A binder for this site on a putative methyltransferase from Gammaproteobacteria has to satisfy two kinds of chemistry at once. An exposed strand offers backbone groups for hydrogen bonding, while the surface around it mixes broad aromatic side chains with charged ones. All structures and effects on binding described here come from computation, not from measurement.

Target sequence: MKVNWCWETLVIDGDENTVLVPGDRYAQMRNVYFIPSALALKNWLKKCGFVDIRIADVSVTTTEEQRRTEWMVTESLADFLDPHDPSKTVEGYPAPKRAVLIARKP

Starting minibinder, 81 residues: NPPRPKFEQVLIARTSDGTTIILDLTLYDDGRLVVEGSNMDEEDIEIIANLSAQMFPKALIEIRDLDTGETSYFDAWEILN

Structure prediction before any mutation:
């Protein structure tokens, strides 16, 4: 039985009620329906019965990390950020971060 | 006309036994959420179905086990209620 889980996915900055719903593309990725904050994801895990949920890491996605993970399949994240404000995507949305949430399933 | 995807995302889970589960989530415009992954046992599939239902509370959920070729079916509303 798996007790401790480490969940990793794309998030944006925000409170527990923050979910971004892009109108078309997000960082040029097609079919991104929404991106939650780490706190919104924590709430979803809590509703799944996870306990002792911690946001262990939230980091800006690097070009090297992007190339080594499957959640970013493009060649470079830098090509999809605003060159004048890298905190935003070229579409004007908050730039993605990689969140790691650690949770226990009792 | 075949259903078209309107959401695609990857969710990665690492568990205490050293297992890595990479989940490819696709929501289609007909209301099906297809979740594909490997290294999942039956209990993992139930957990993933529950998380999927929290994220997509009206979806018809299909969890496809890429190791076995089997599909498990869930109705998000039934999971939540």
């Amino acid at each position: 039985m798996k007790v401790n889980w480490c969940w990793e996915t794309l998030v944006i900055d925000g409170d527990e009620n923050t979910v971004l719903v892009p109108g078309d593309r997000y960082a040029q990725m097609r079919n991104v329906y929404f991106i939650p904050s780490a706190l919104a994801l924590k709430n979803w895990l809590k509703k799944c019965g996870f306990v002792d949920i911690r946001i262990a890491d939230v980091s800006v996605t690097t070009t090297e990390e992007q190339r080594r993970t499957e959640w970013m399949v493009t060649e470079s994240l830098a090509d999809f950020l605003d060159p004048h404000d890298p905190s935003k995507t070229v579409e004007g949305y908050p730039a993605p971060k990689r969140a790691v949430l650690i949770a226990r399933k009792p | 006309n075949p259903p078209r995807p309107k959401f695609e995302q990857v969710l990665i889970a690492r568990t205490s036994d050293g297992t890595t589960i990479i989940l490819d989530l696709t929501l289609y415009d007909d209301g099906r959420l297809v979740v594909e992954g490997s290294n999942m046992d039956e209990e993992d599939i139930e957990i993933i179905a529950n998380l999927s239902a929290q994220m997509f509370p009206k979806a018809l959920i299909e969890i496809r086990d890429l190791d076995t070729g089997e599909t498990s079916y869930f109705d998000a509303w039934e999971i939540l209620n």

The binder lays its first strand along the target's strand and rests its first helix on the aromatic surface. Each mutant is built from and compared with the reference, the best design so far.

Q: What follows from D to A at position 41, in a loop, with D to T at position 44, in the first helix?

A: Predicted binding is weaker, so the start remains the reference. Both aspartates lose their salt bridges to target K2, and binder T19 also leaves that lysine, although T44 still touches target W5. Lost charge pairing is a plausible cause, but this mutant cannot separate the edits.

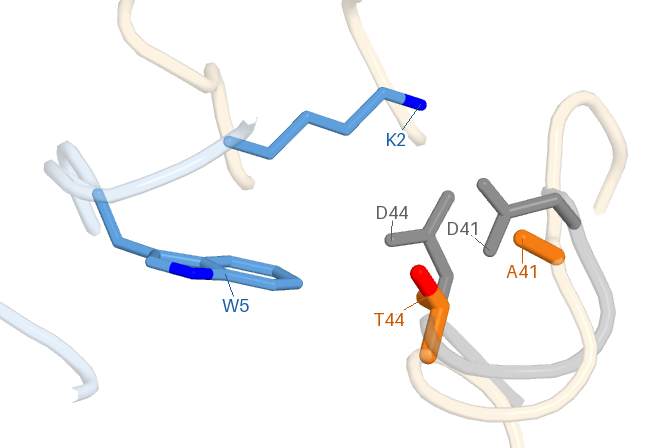
D to A at position 41 and D to T at position 44 near target K2 and W5, with old side chains gray, new ones orange and target residues blue. These views use one predicted model apiece and draw its polar contacts as dashes; the text follows the consensus of the predictions, so the two can differ.

Q: How does I to V at position 47, in the first helix, fare?

A: It ranks about the same and is not kept. Valine is one carbon smaller, yet reaches target W5, F50 and K105 just as isoleucine does.

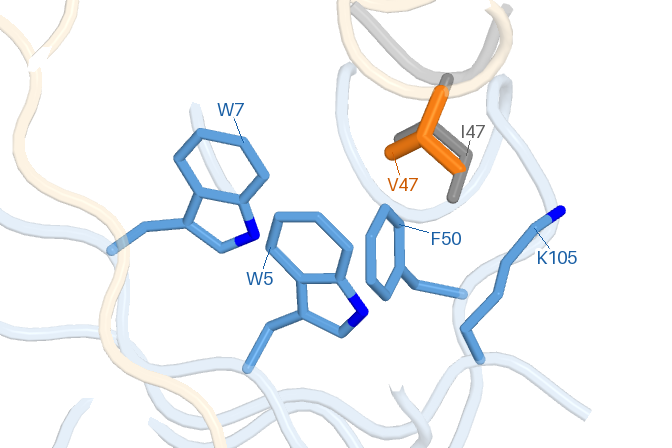
I to V at position 47, with target W5, W7, F50 and K105.

Q: What if I to V at position 47 comes with F to A at position 7, in the first strand?

A: This mutant ranks higher and becomes the reference. Binder F7 lies against target V32 and Y33, whereas A7 keeps only Y33; position 47 retains its partners. Since the valine alone is neutral, alanine probably supplies the gain, perhaps because a large ring fits awkwardly against this target loop.

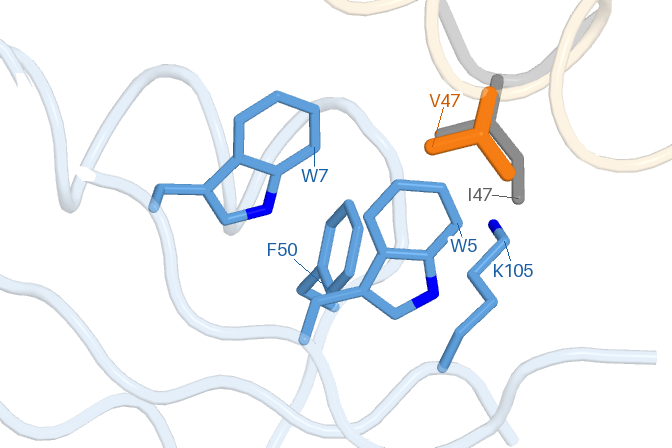
I to V at position 47, beside target W5, W7, F50 and K105.

Q: What does L to Y at position 27, in the second strand, do?

A: Predicted binding is essentially unchanged, and leucine stays. Either side chain meets target Y33. Elsewhere, binder Q9 gains a hydrogen bond to the backbone of target F34, while binder E43 loses touch with target M1.

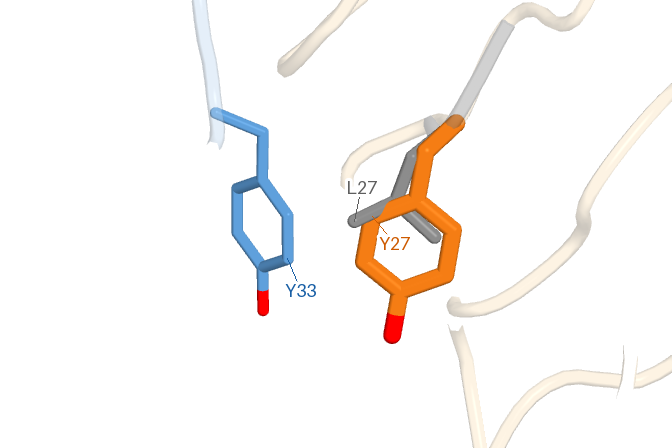
L to Y at position 27, with target Y33.

Q: How about I to V at position 22, in the second strand, with Q to F at position 54, in the first helix?

A: The pair underperforms in silico and is dropped. Shortening residue 22 removes its contact with target R68. Binder F54 keeps the glutamine's contacts with target W44 and K47 and also meets C48. Either the lost packing or the swap of a polar amide for a rigid ring could be responsible.

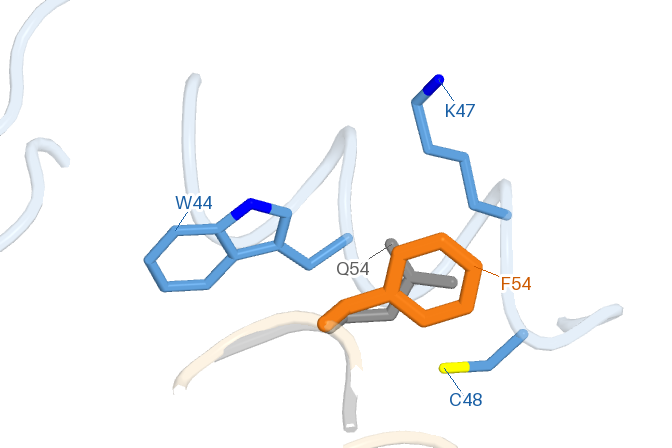
Q to F at position 54, with target W44, K47 and C48.

Q: What happens with A to I at position 13, in the first strand?

A: The mutant is expected to be a weaker binder, so alanine stays. Both residues sit against target W5 and W7, but the surroundings shift. Binder I21 leaves target W5 and binder E43 leaves target M1, while binder V47 reaches target W7 and binder Q9 bonds to the target F34 backbone. The branched side chain may crowd the tryptophans.

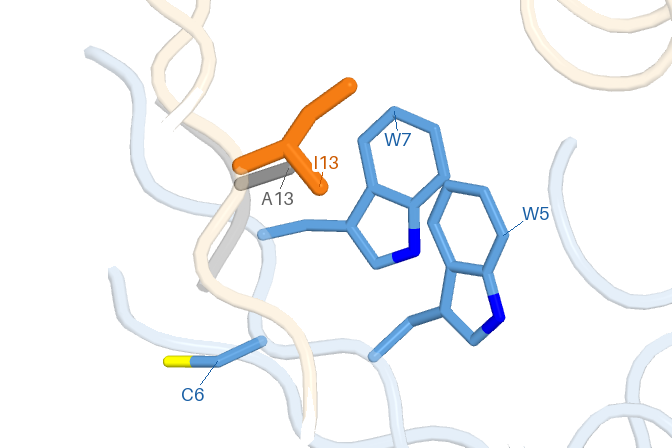
A to I at position 13, with target W5, C6 and W7.

Q: What is the effect of D to A at position 44 alone?

A: Predicted binding is stronger, and the edit is carried forward. Alanine gives up the salt bridge to target K2 and only grazes target W5, and binder T19 and I21 lose those respective partners too. Binder V47, however, gains target W7. Possibly a carboxylate beside tryptophan costs more in lost hydration than its salt bridge repays.

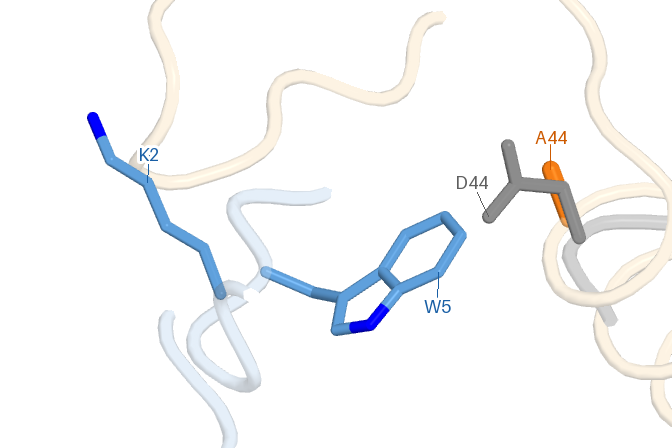
D to A at position 44, with target K2 and W5.

Q: Where does N to I at position 50, in the first helix, place the design?

A: It ranks lower and is set aside. Both side chains touch target C48, but binder L51 loses target W44 and binder Q54 loses target C48, even as binder Q9 bonds to the target F34 backbone. Isoleucine may disturb how the helix is seated.

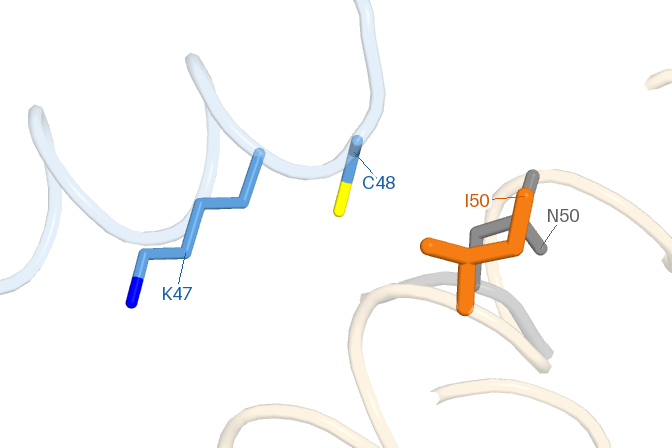
N to I at position 50, with target K47 and C48.

Q: What comes of A to F at position 44?

A: Predicted binding is far weaker, and the reference keeps alanine. Where A44 lightly brushes target W5, the F44 mutant cannot be placed reliably on the target, so its contacts are unknown. The ring may simply be too large for the space.

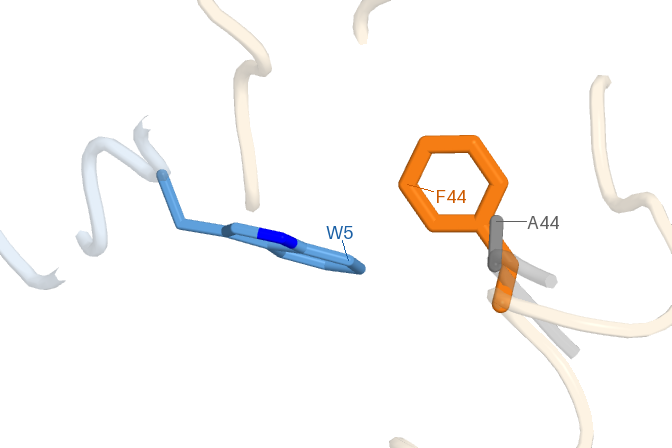
A to F at position 44, with target W5.

Q: How does E to R at position 8, in the binder's first strand, compare?

A: It outperforms the reference in silico and replaces it. Residue 8 still touches target N31, but its backbone hydrogen bonding moves from N31 to target V32 and F34. Binder A7 now meets target F34, and binder Q9 bonds to the backbones of target L10 and F34. Some contacts with target Y33 and C48 disappear. No salt bridge to the arginine appears, which suggests that the benefit lies in better backbone pairing.

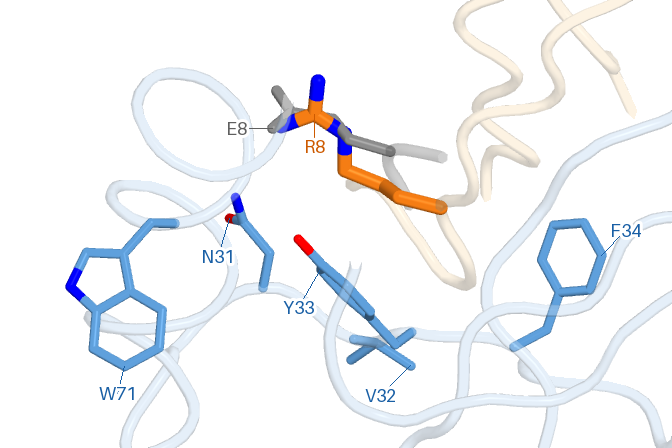
E to R at position 8, with target N31, V32, Y33, F34 and W71.

Q: What about V to S at position 10, on the same strand?

A: The ranking holds about level, and valine stays. Both residues hydrogen bond to target T9 through the backbone, an interaction that needs no particular side chain.

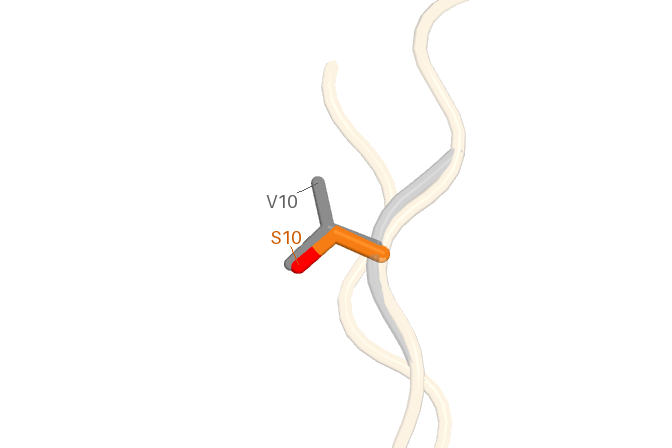
V to S at position 10, with no target residue near enough to draw.

Q: What does A to F at position 7 do in this setting?

A: The mutant is expected to be a far weaker binder and is discarded. Residue 7 trades target F34 for Y33, which binder L27 also regains. Binder R8 loses target N31, and binder Q9 loses its bond to target L10 and its packing against F34. As the earlier comparison at this position suggests, the ring seems to keep the strand from settling against the target loop.

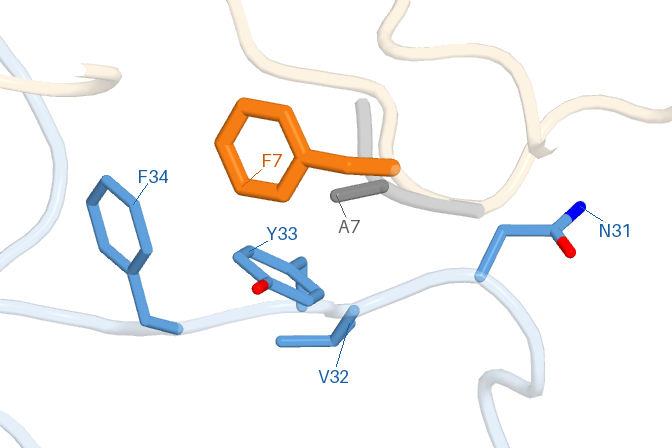
A to F at position 7, with the old binder laid onto the new pose beside target N31, V32, Y33 and F34.

Q: How does the design respond to T to E at position 19, in the second strand?

A: Predicted binding hardly moves, so threonine remains. Binder T19 only skims target K2, and glutamate finds no lasting partner. An opposite charge nearby does not guarantee a salt bridge.

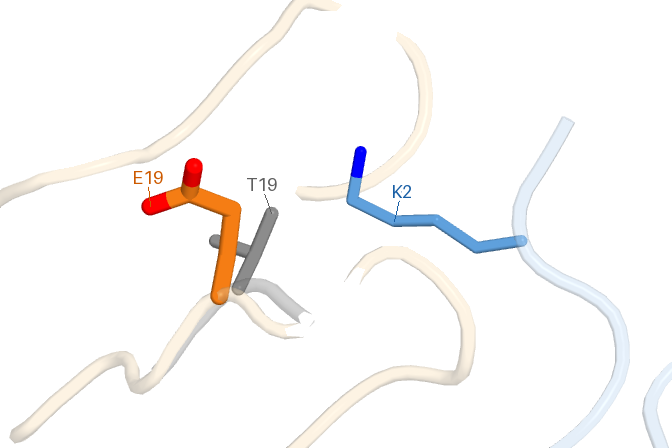
T to E at position 19, with target K2.

Q: What results from Q to I at position 9, in the first strand, with W to Y at position 77, in the second helix?

A: This mutant is expected to be a stronger binder, and both edits enter the reference. Binder I9 gives up the glutamine's hydrogen bonds to the target backbone but lies against target F34 and P36, which suit a nonpolar side chain. Binder P5 and R8 gain target V32, R8 leaves target N31, and binder V10 reaches target W71. Position 77 makes no stable target contact in either form, so I9 is the likelier cause, though no mutant isolates it.

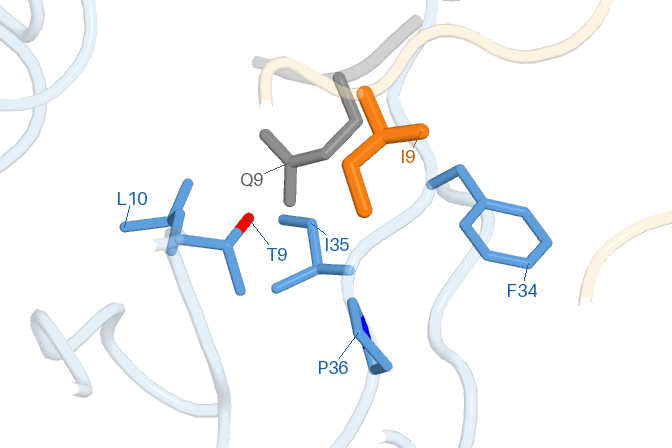
Q to I at position 9, with target T9, L10, F34, I35 and P36.

Q: Where does I to E at position 12, in the first strand, rank?

A: About level with the reference, which keeps isoleucine. The glutamate loses target W71 and brings a like charge close to target E8, while binder R14 gains packing against target C6. The backbone hydrogen bond with target E8 survives, which may explain the tolerance.

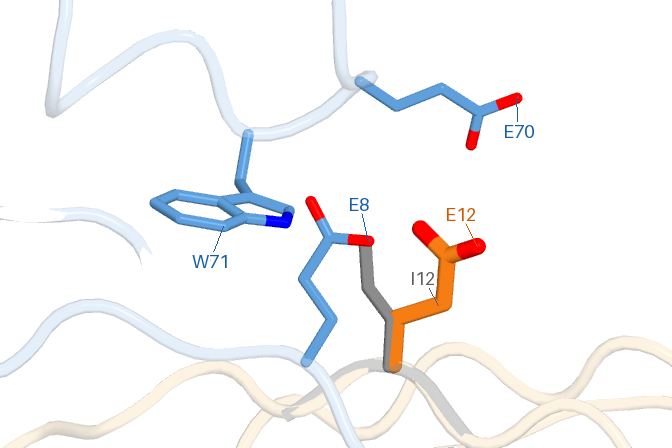
I to E at position 12, with target E8, E70 and W71.

Q: What if P to A at position 5, in a loop, accompanies A to I at position 44?

A: The pair performs much like the reference in silico and is not adopted. Residue 5 nearly lets go of target V32, while I44 keeps target K2 and adds W5. Binder L11 loses target W7, and binder S16 loses a hydrogen bond to the target N4 backbone. Gains and losses may cancel.

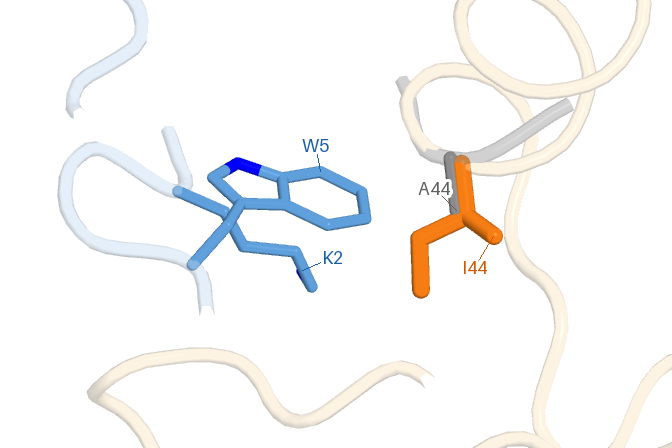
A to I at position 44, with target K2 and W5.

Q: How does I to Y at position 22 fare?

A: Predicted binding is similar, and isoleucine stays. The side chain exchanges target E70 for W71, while binder L11 loses target W7. The new aromatic contact brings no evident net benefit.

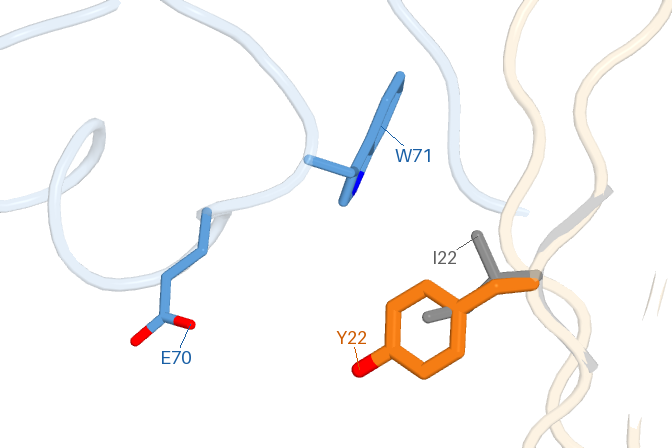
I to Y at position 22, with target E70 and W71.

The best design overall carries A7, R8, I9, A44, V47 and Y77, and ranks far higher than the start.

Its sequence: NPPRPKARIVLIARTSDGTTIILDLTLYDDGRLVVEGSNMDEEAIEVIANLSAQMFPKALIEIRDLDTGETSYFDAYEILN

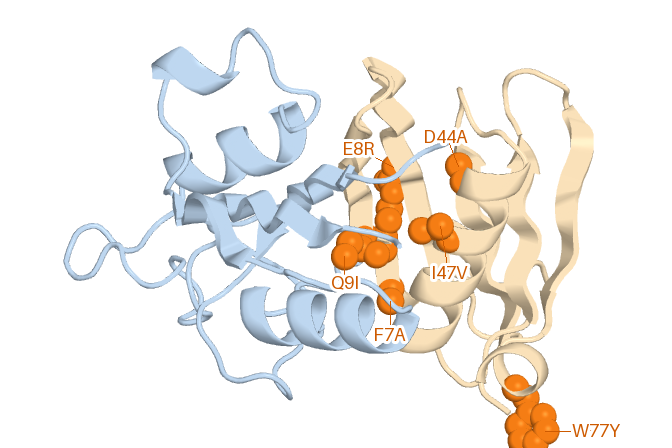
The final complex, with the target pale blue, the binder pale orange and side chains that differ from the start as orange spheres.

The predictions favor a binder whose first strand and adjoining loop hydrogen bond through the backbone at positions 8, 10, 12, 14 and 16, to target F34, T9, E8, C6 and N4 respectively. Along that strand they prefer alanine at 7 and 13, arginine over glutamate at 8, and probably a nonpolar residue at 9, while 10 and 12 tolerate polar replacements. On the helix, nonpolar binder V47, L51 and M55 cover target W5, W7, F34 and W44. Binder D17 and D41 pair with target K2, and binder R14 with target E8, but position 44 does better with alanine than with aspartate. The predictions disfavor phenylalanine at 7 or 44 most strongly, and also isoleucine at 13 or 50, A41 combined with T44, and V22 combined with F54.